# Design review: a three-helix-face minibinder against a DUF1876 domain

The target is a DUF1876 domain-containing protein from Rhodoblastus sp.; DUF marks a domain of unknown function. The sequence used here may be one domain of a longer protein.

Target sequence: MALFHMQIVAPDGRDPTECQAELASSRDVWRWIEHVVLRDAHRDGTIRVRDARGDVVVLTGARAARACAIARRTGDALERLAIAV

The binder is a 94-residue minibinder that meets the target mainly through its helices 2, 3 and 4.

Starting design: GPLLDSEEFERLLRRYERALKKSRDDPSDYEKAVKVLGKLIRIFIRILLENPDADADELVEDFANRVKKVMKKEGVSRDEMKDIIMDALFAAAA

Here is the predicted structure of the unmutated complex.
Amino acid sequence: MALFHMQIVAPDGRDPTECQAELASSRDVWRWIEHVVLRDAHRDGTIRVRDARGDVVVLTGARAARACAIARRTGDALERLAIAV
Amino acid sequence: GPLLDSEEFERLLRRYERALKKSRDDPSDYEKAVKVLGKLIRIFIRILLENPDADADELVEDFANRVKKVMKKEGVSRDEMKDIIMDALFAAAA
Repeated sequence: MALFHMQIVAPDGRDPTECQAELASSRDVWRWIEHVVLRDAHRDGTIRVRDARGDVVVLTGARAARACAIARRTGDALERLAIAV
Repeated sequence: GPLLDSEEFERLLRRYERALKKSRDDPSDYEKAVKVLGKLIRIFIRILLENPDADADELVEDFANRVKKVMKKEGVSRDEMKDIIMDALFAAAA
């Protein structure tokens, strides 16, 4: 388990949102980002994730991350329905 | 619901159905059908991005069911569905 810190900064640079999570590894960081952006669909701005040493491991736009999350969920749903038949 | 009942979405879904039907008669039309499905996926993503209050999980399921219904109507097998979906997701990303 490793500790990661997320900062989401609004487009105007105001009202940063910060949260943290313990993840099994850095491979889980994108899943965490997807969870956050799908739960807060109004969120815009820049997402920066740092590891415990303070190194930035992901830098992405919130809208872009949400589009990617929707695309992945859509693909998963289509594949799941194809298998179930 | 009503977000997937728009004229734009319904028109593109019908366009996909026609393109898929043609590809069943002529395999050279396969890539065109895949590109139309990719465009339908792009439109769906845009609808969700433009409607942040909508229930994303519910709409994703609704979208997937509509696409599956069209594929089953045209006799697409499970293995073919997997291939078509993979190719369409790649096309949507391009």

The site is mostly helical. Target residues R66, A67, I70, A71, R73, T74, A77, L78 and L81 form its core, a largely nonpolar surface broken by arginines. L38 and the loop residues A41 and H42 lie at one edge, and A82, I83, A84 and V85 at another. In the starting design, binder residues F44, I45, L48 and L49 on helix 2 cover much of the core. P52 and D53 in the following loop meet A41 and H42, while helices 3 and 4 cover the rest.

Structures and verdicts alike are computed by a model, and nothing here has been measured at the bench. Each candidate is compared with the template, the best design so far.

## 1. E61→D + N65→L

This candidate alters two helix 3 positions, and its predicted affinity is essentially level with the template's. In the template, E61 only grazes the target's A77, and N65 only grazes L81. D61 now forms a salt bridge with the target's R80, and L65 rests against L81. Both contacts suit their surroundings, one by charge and one by nonpolar contact, yet they bring no predicted gain, and the contacts don't say why. The template stays.

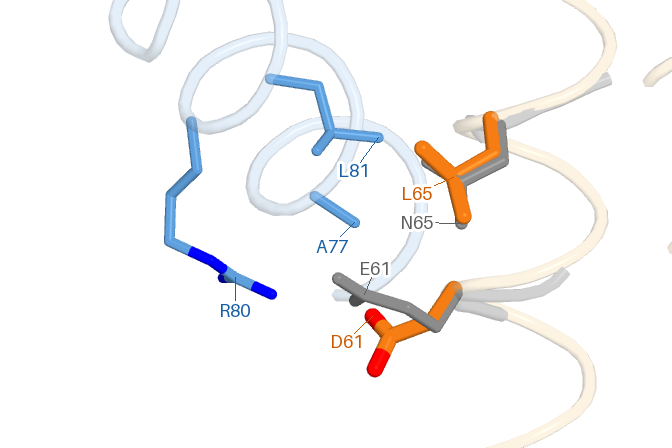
E61→D and N65→L near target residues A77, R80 and L81, with old side chains in gray, new ones in orange and target residues in blue. Each close-up shows one of several predicted models, with close polar atoms joined by dashes; the discussion ignores those that don't recur across predictions.

## 2. P52→T

The change falls in the loop after helix 2, and the candidate is a poorer predicted binder. P52 sits against the target's A41 and H42. With T52 the model finds no placement it trusts, so no replacement contact can be read. Threonine is more polar than proline, which may suit this small contact less well. The template is kept.

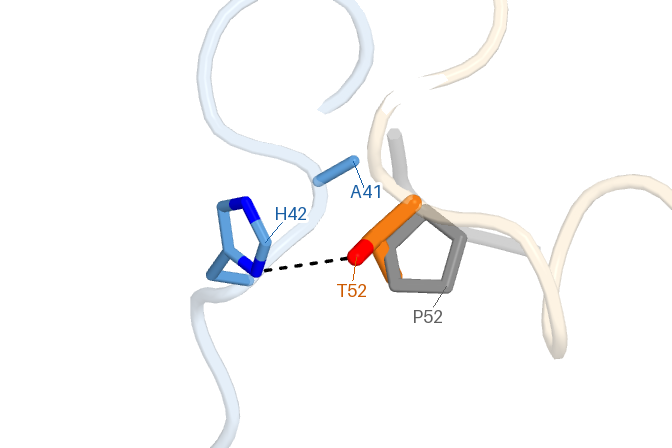
P52→T beside target residues A41 and H42.

## 3. A56→L

One residue at helix 3 grows larger, and this is predicted to boost binding by a wide margin. A56 has no lasting contact with the target, whereas L56 reaches the target's L38 and settles against it. The likely reason is simple: a larger nonpolar side chain meets a nonpolar residue that alanine is too small to reach. As the only change made, it can take the credit. The candidate with L56 becomes the template.

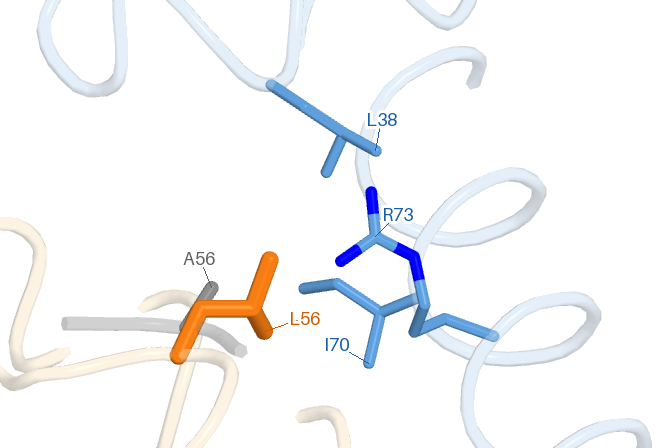
A56→L with target residues L38, I70 and R73.

## 4. L49→E

Here a helix 2 leucine gives way to glutamate, and predicted affinity is far lower. L49 lies against the target's R63, R66, A67 and I70. E49 has no reliably predicted position. Two arginines nearby might seem to invite a negative charge, but the leucine also covers A67 and I70, and a charged side chain is probably a poor substitute there. The template remains as it was.

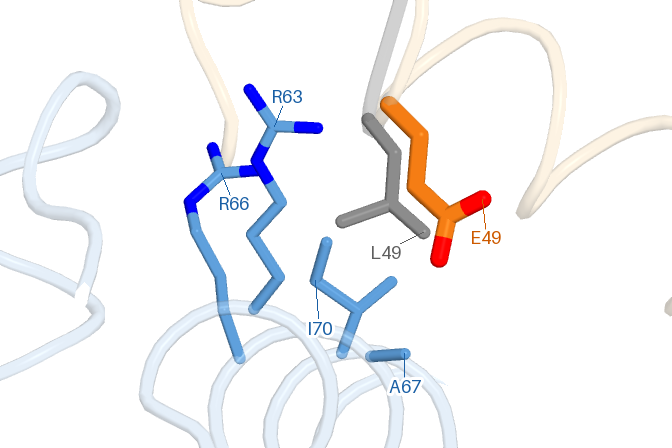
L49→E with target residues R63, R66, A67 and I70.

## 5. L49→E + V60→L + M86→L

This candidate combines a glutamate on helix 2 with leucines on helices 3 and 4, and it is a much poorer predicted binder. E49 merely brushes the target's R66 and I70. L60 loses V60's contact with R73 and only skims A77, while position 86 lacks a lasting contact before and after. I45, D53 and A64 also lose contacts, with A67, H42 and A77 respectively. Since L49→E is about as harmful alone, it probably accounts for much of the drop; the two leucines can't be judged separately here. The template carries on unchanged.

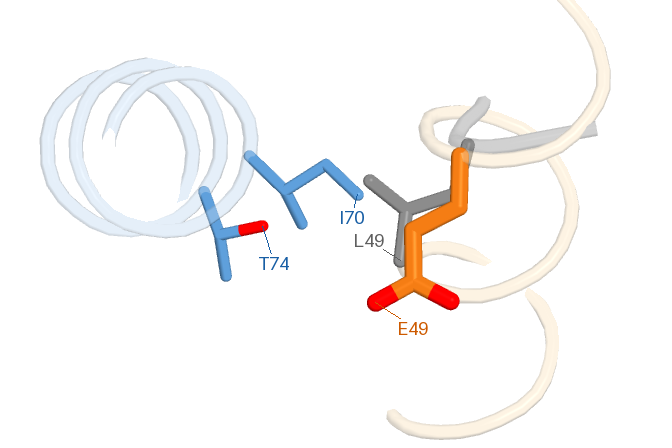
L49→E near target residues I70 and T74, with the old binder laid onto the new pose.

## 6. I45→M + D53→G

One change is on helix 2 and the other in the loop after it; together they are predicted to diminish binding. I45 touches the target's A67 and A71, but in a different overall pose M45 meets A77 and L78 instead. D53 hydrogen-bonds to H42, and G53 keeps only a slight touch on H35. Glycine has no side chain to replace that polar contact, which may contribute, though the pair doesn't show which change matters more. The template holds its place.

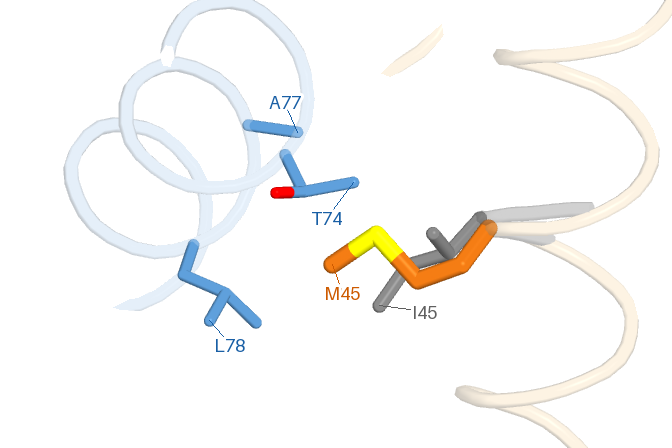
I45→M near target residues T74, A77 and L78, with the old binder laid onto the new pose.

## 7. A64→S + L89→K

With serine on helix 3 and lysine on helix 4, predicted affinity stays about where it was. A64 sits against the target's A77, L78 and L81; S64 only lightly meets L81 and A84. L89 touches G75, while K89 lies along L78. The pose also differs, so these are not simple one-for-one swaps. Serine is nearly as small as alanine, and lysine's long carbon chain can still cover a nonpolar residue, which may be why little changes. The template is retained.

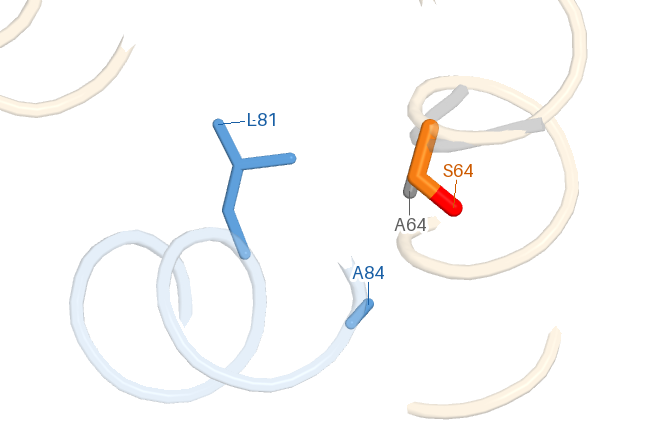
A64→S near target residues L81 and A84, with the old binder laid onto the new pose.

## 8. I45→Y + L48→M + I85→P

Two changes on helix 2 join one on helix 4, and the candidate is predicted to bind far less well. Y45 exchanges contacts with the target's A67 and A71 for a hydrogen bond and contact with T74. M48 leaves I70 for R73 and A77, with a backbone hydrogen bond to R73. P85 loses I85's hold on L78 and E79. The pose shifts: F90 gains T74, but F44 loses it, and L49 loses R63 and R66. Proline commonly disturbs helices, a plausible factor that this trio can't isolate. The template stands.

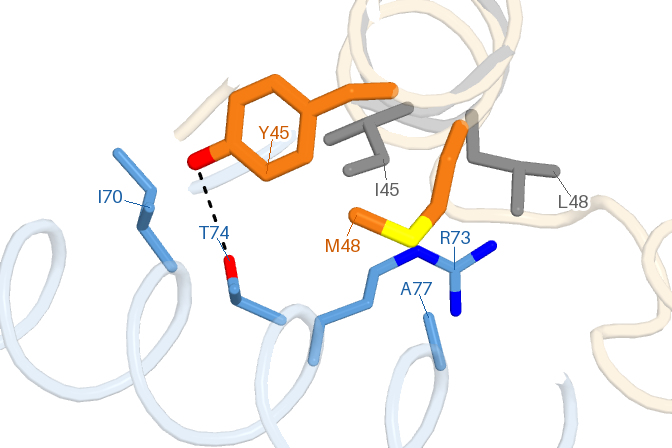
I45→Y and L48→M near target residues I70, R73, T74 and A77, with the old binder laid onto the new pose.

## 9. V60→Q + V67→Y

Both changes are on helix 3, and predicted affinity falls steeply. V60 rests on the target's R73 and V67 on L78. Neither Q60 nor Y67 is placed with confidence, so their contacts can't be described. Glutamine brings polarity and tyrosine brings bulk to positions held by compact nonpolar side chains; either could be at fault. The next candidate again starts from the unchanged template.

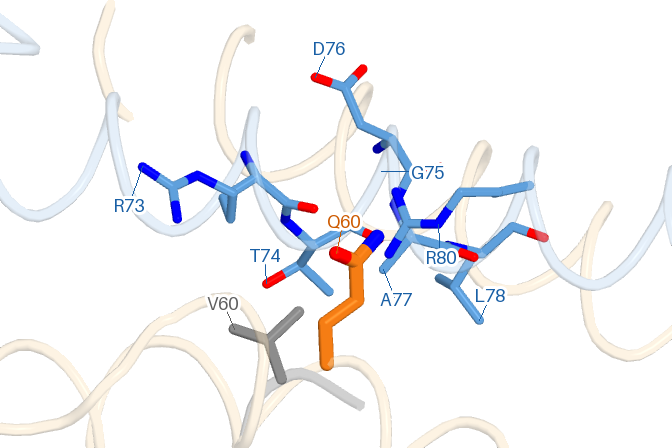
V60→Q laid onto the earlier design's pose, with target residues R73, T74, G75, D76, A77, L78 and R80.

## 10. I45→V

This helix 2 change trims a nonpolar side chain, and the candidate is predicted to bind about as well as the template. I45 touches the target's A67 and A71; V45 meets T74 instead, in a different pose. Valine is slightly smaller but still nonpolar, which may explain why the substitution is tolerated. With no predicted gain, the template keeps I45.

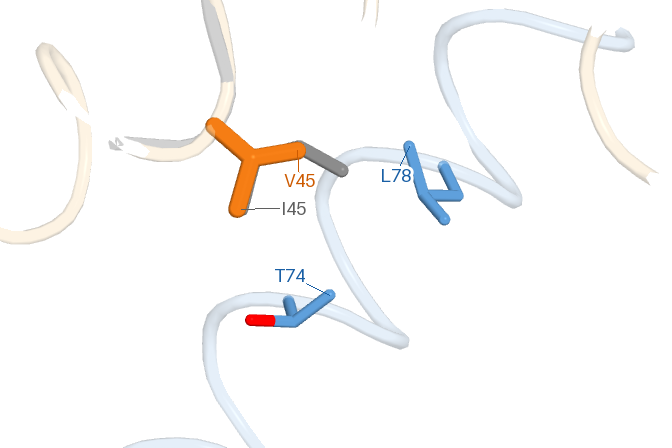
I45→V near target residues T74 and L78, with the old binder laid onto the new pose.

## 11. F44→Y

A hydroxyl is added to an aromatic ring on helix 2, leaving predicted affinity practically unchanged. F44 lies against the target's T74. Y44 keeps that contact, adds a hydrogen bond to T74 and also reaches I70. Elsewhere, A64 loses L81 and L89 loses G75, which may offset the gains. The aromatic ring is preserved in either case. F44 stays in the template.

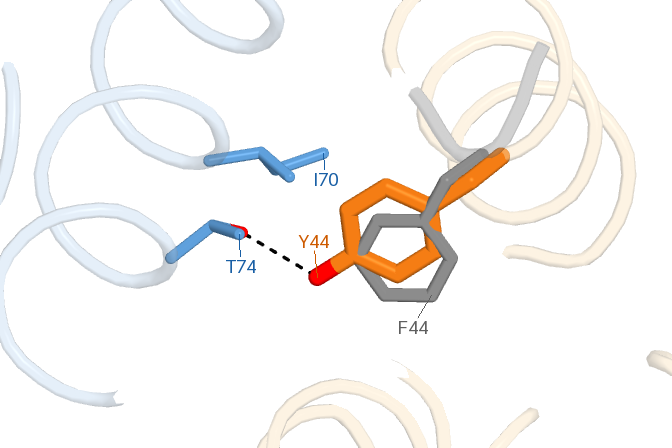
F44→Y with target residues I70 and T74.

## 12. I45→V + K82→H

Valine on helix 2 is paired with histidine on helix 4, and the outcome is predicted to be a near tie with the template. V45 again meets the target's T74 rather than A67 and A71, in a changed pose. K82 lies against I83, while H82 makes only light contact with A82 and V85. K82's contact may contribute little, since weakening it here has no clear predicted cost. The template goes forward as before.

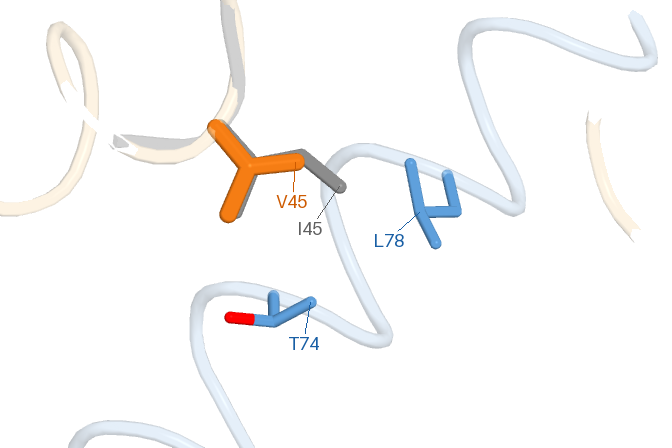
I45→V near target residues T74 and L78, with the old binder laid onto the new pose.

## 13. R78→K + K82→R

Two basic residues on helix 4 are exchanged for other basic residues, with no meaningful shift in predicted affinity. R78 and K82 both touch the target's I83. K78 keeps that contact and adds a side-chain hydrogen bond to I83's backbone, while R82 has only faint contact with E79 and I83. Positive charge is retained at both positions, in keeping with the small effect. The template doesn't change.

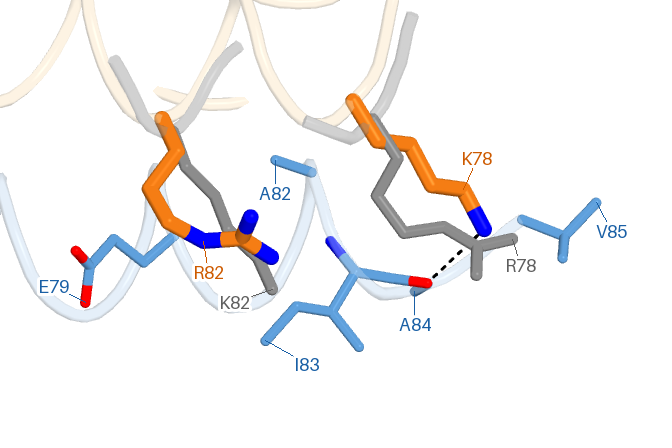
R78→K and K82→R with target residues E79, A82, I83, A84 and V85.

## 14. L3→I + L48→A + L49→V

One change lies in the loop near the binder's start and two on helix 2, and the candidate is a better predicted binder. Position 3 has no lasting target contact either way. A48 still rests on the target's I70. V49 keeps A67, gives up R63, R66 and I70 as side-chain contacts, and gains a backbone hydrogen bond to R66. Elsewhere, I41 and F63 gain L78 and L56 gains I70, while A64, K68 and R78 each lose a contact. Smaller nonpolar side chains may allow a better fit on helix 2, but the three changes can't be ranked. All three enter the template.

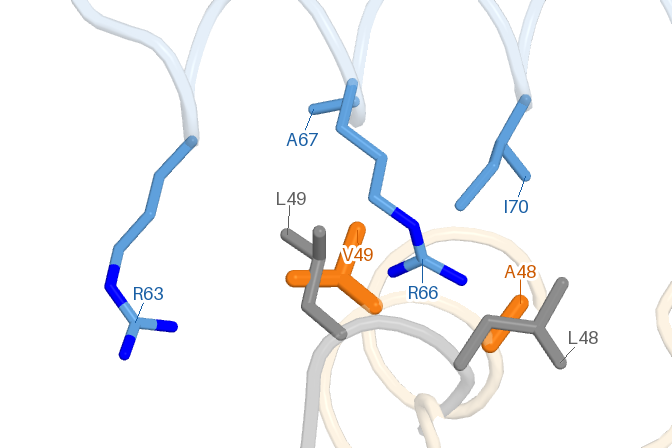
L49→V and L48→A with target residues R63, R66, A67 and I70.

## 15. V60→L + M86→L

Leucines enter helices 3 and 4, and together they are predicted to boost binding. V60 touches only the target's R73; L60 keeps it and extends to T74 and A77. L86 has a weaker hold on E79 than M86. Meanwhile I45 gains T74, and A48 gains a backbone hydrogen bond to R66. The broader nonpolar reach of L60 is a reasonable explanation, though the changes were not tested apart on this template. Both are carried forward.

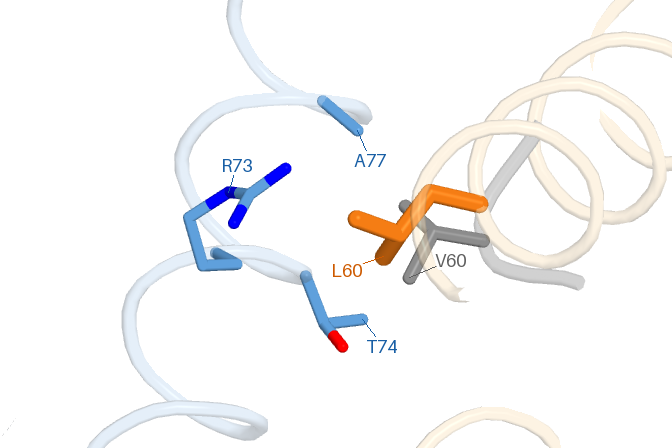
V60→L with target residues R73, T74 and A77.

## 16. F63→N + K82→M

This candidate changes one residue on helix 3 and one on helix 4, and it is predicted to bind far more weakly. F63 covers the target's T74 and L78, and K82 touches A82. Neither N63 nor M82 has a dependable predicted position. Replacing a large aromatic ring with a small polar side chain is the likelier problem, but the pair leaves that unproven. The template is left alone.

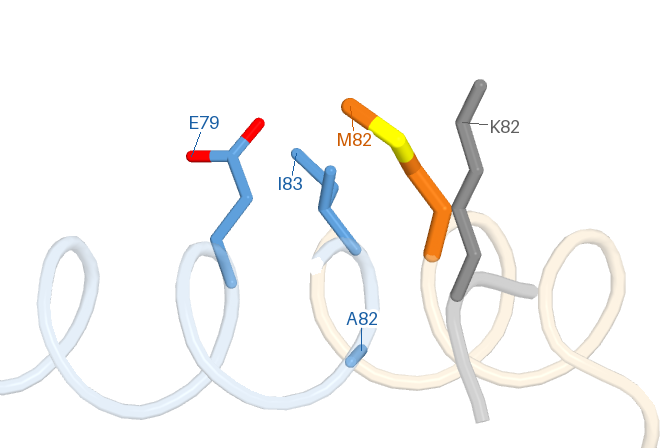
K82→M with target residues E79, A82 and I83.

## 17. F44→L + D53→G + F63→L

Two phenylalanines become leucine and a loop aspartate becomes glycine; predicted affinity is much lower. F44 rests on the target's T74, F63 on T74 and L78, and D53 hydrogen-bonds to H42. None of the three replacements is confidently placed. Leucine is nonpolar but lacks an aromatic ring, and glycine can't supply a side-chain hydrogen bond, so any of the three losses might contribute. The template is unaltered.

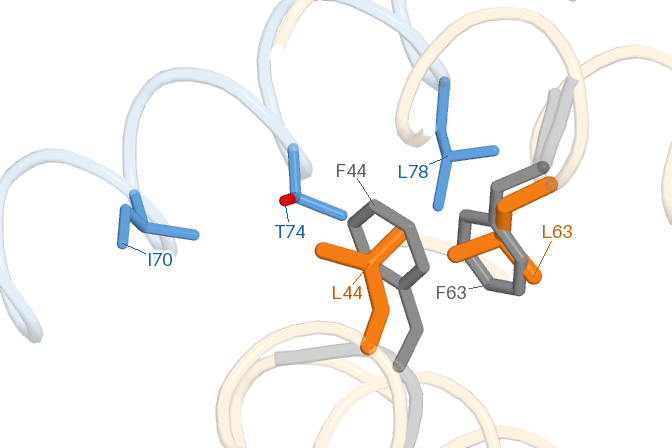
F63→L and F44→L with target residues I70, T74 and L78.

## 18. V49→L + L56→A

These changes restore earlier residues on helices 2 and 3, and the candidate is a far poorer predicted binder. L49 recovers side-chain contact with the target's R66 and I70 alongside A67, but the backbone hydrogen bond to R66 at this position goes. A56 loses L56's contact with I70. Other losses include I45 to T74, A48's backbone hydrogen bond to R66, and L60 to A77, against gains from I45 to I70 and R78 to V85. Losing the larger side chain at 56 is a plausible cause, though not an isolated one. The template survives intact.

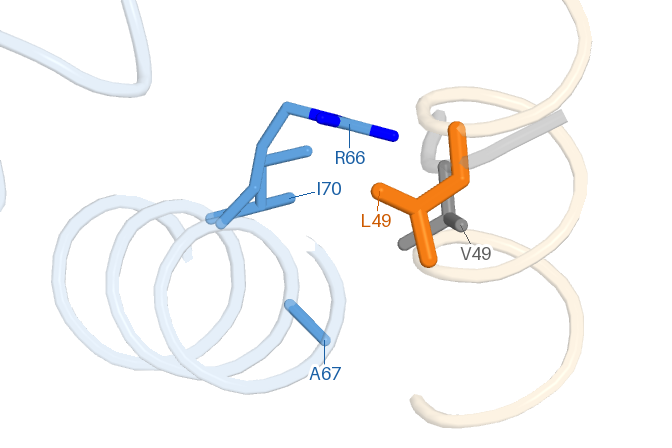
V49→L with target residues R66, A67 and I70.

## The design that stands

The best design is the template formed by V60→L + M86→L. Compared with the starting design it carries L3→I, L48→A, L49→V, A56→L, V60→L and M86→L, and its predicted affinity is far higher.

Final design: GPILDSEEFERLLRRYERALKKSRDDPSDYEKAVKVLGKLIRIFIRIAVENPDADLDELLEDFANRVKKVMKKEGVSRDEMKDIILDALFAAAA

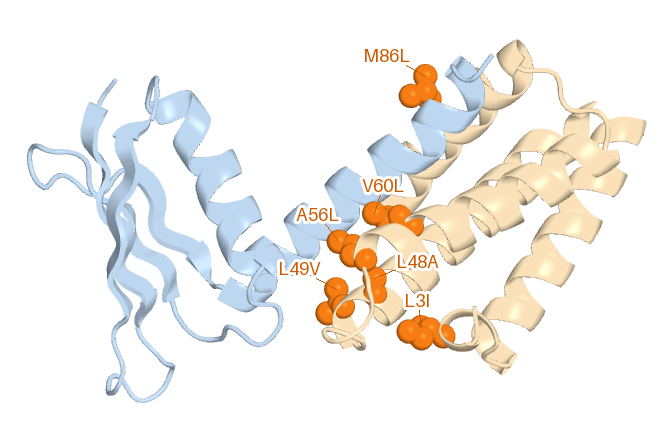
The whole final complex, with the target in pale blue, the binder in pale orange and the side chains that differ from the start as orange spheres.

## What this target wants from a binder

The predictions favor a nonpolar helix 2 against the target's A67, I70, A71 and T74. Position 49 should stay nonpolar: leucine and valine both appear in good templates, while glutamate is strongly disfavored even alone, despite the nearby arginines. Alanine serves well at 48 in the final design. Position 45 accepts isoleucine or valine; methionine and tyrosine appear only in losing combinations. At 44, phenylalanine and tyrosine are predicted to be equivalent, so an aromatic ring looks useful, while leucine was tried only in a losing trio.

On helix 3, leucine at 56 has the clearest support, since it brings a large predicted gain by itself. Leucine at 60 also looks favorable, but its gain came with M86→L, and it didn't rescue a binder carrying E49. Phenylalanine is the safest choice at 63, and valine at 67, though their replacements were never tested alone. D57, which pairs with the target's R73, was never varied.

In the loop, proline at 52 is favored against A41 and H42. Aspartate at 53 offers H42 a polar partner; both candidates with glycine there fared worse, but always alongside other changes.

Helix 4 seems more forgiving at its edge. Lysine or arginine works at 78, and 82 tolerates arginine or histidine. Proline at 85 is best avoided as a precaution. Above all, the predictions advise against putting charge or polarity into the nonpolar core, and against assuming that an added contact means tighter binding.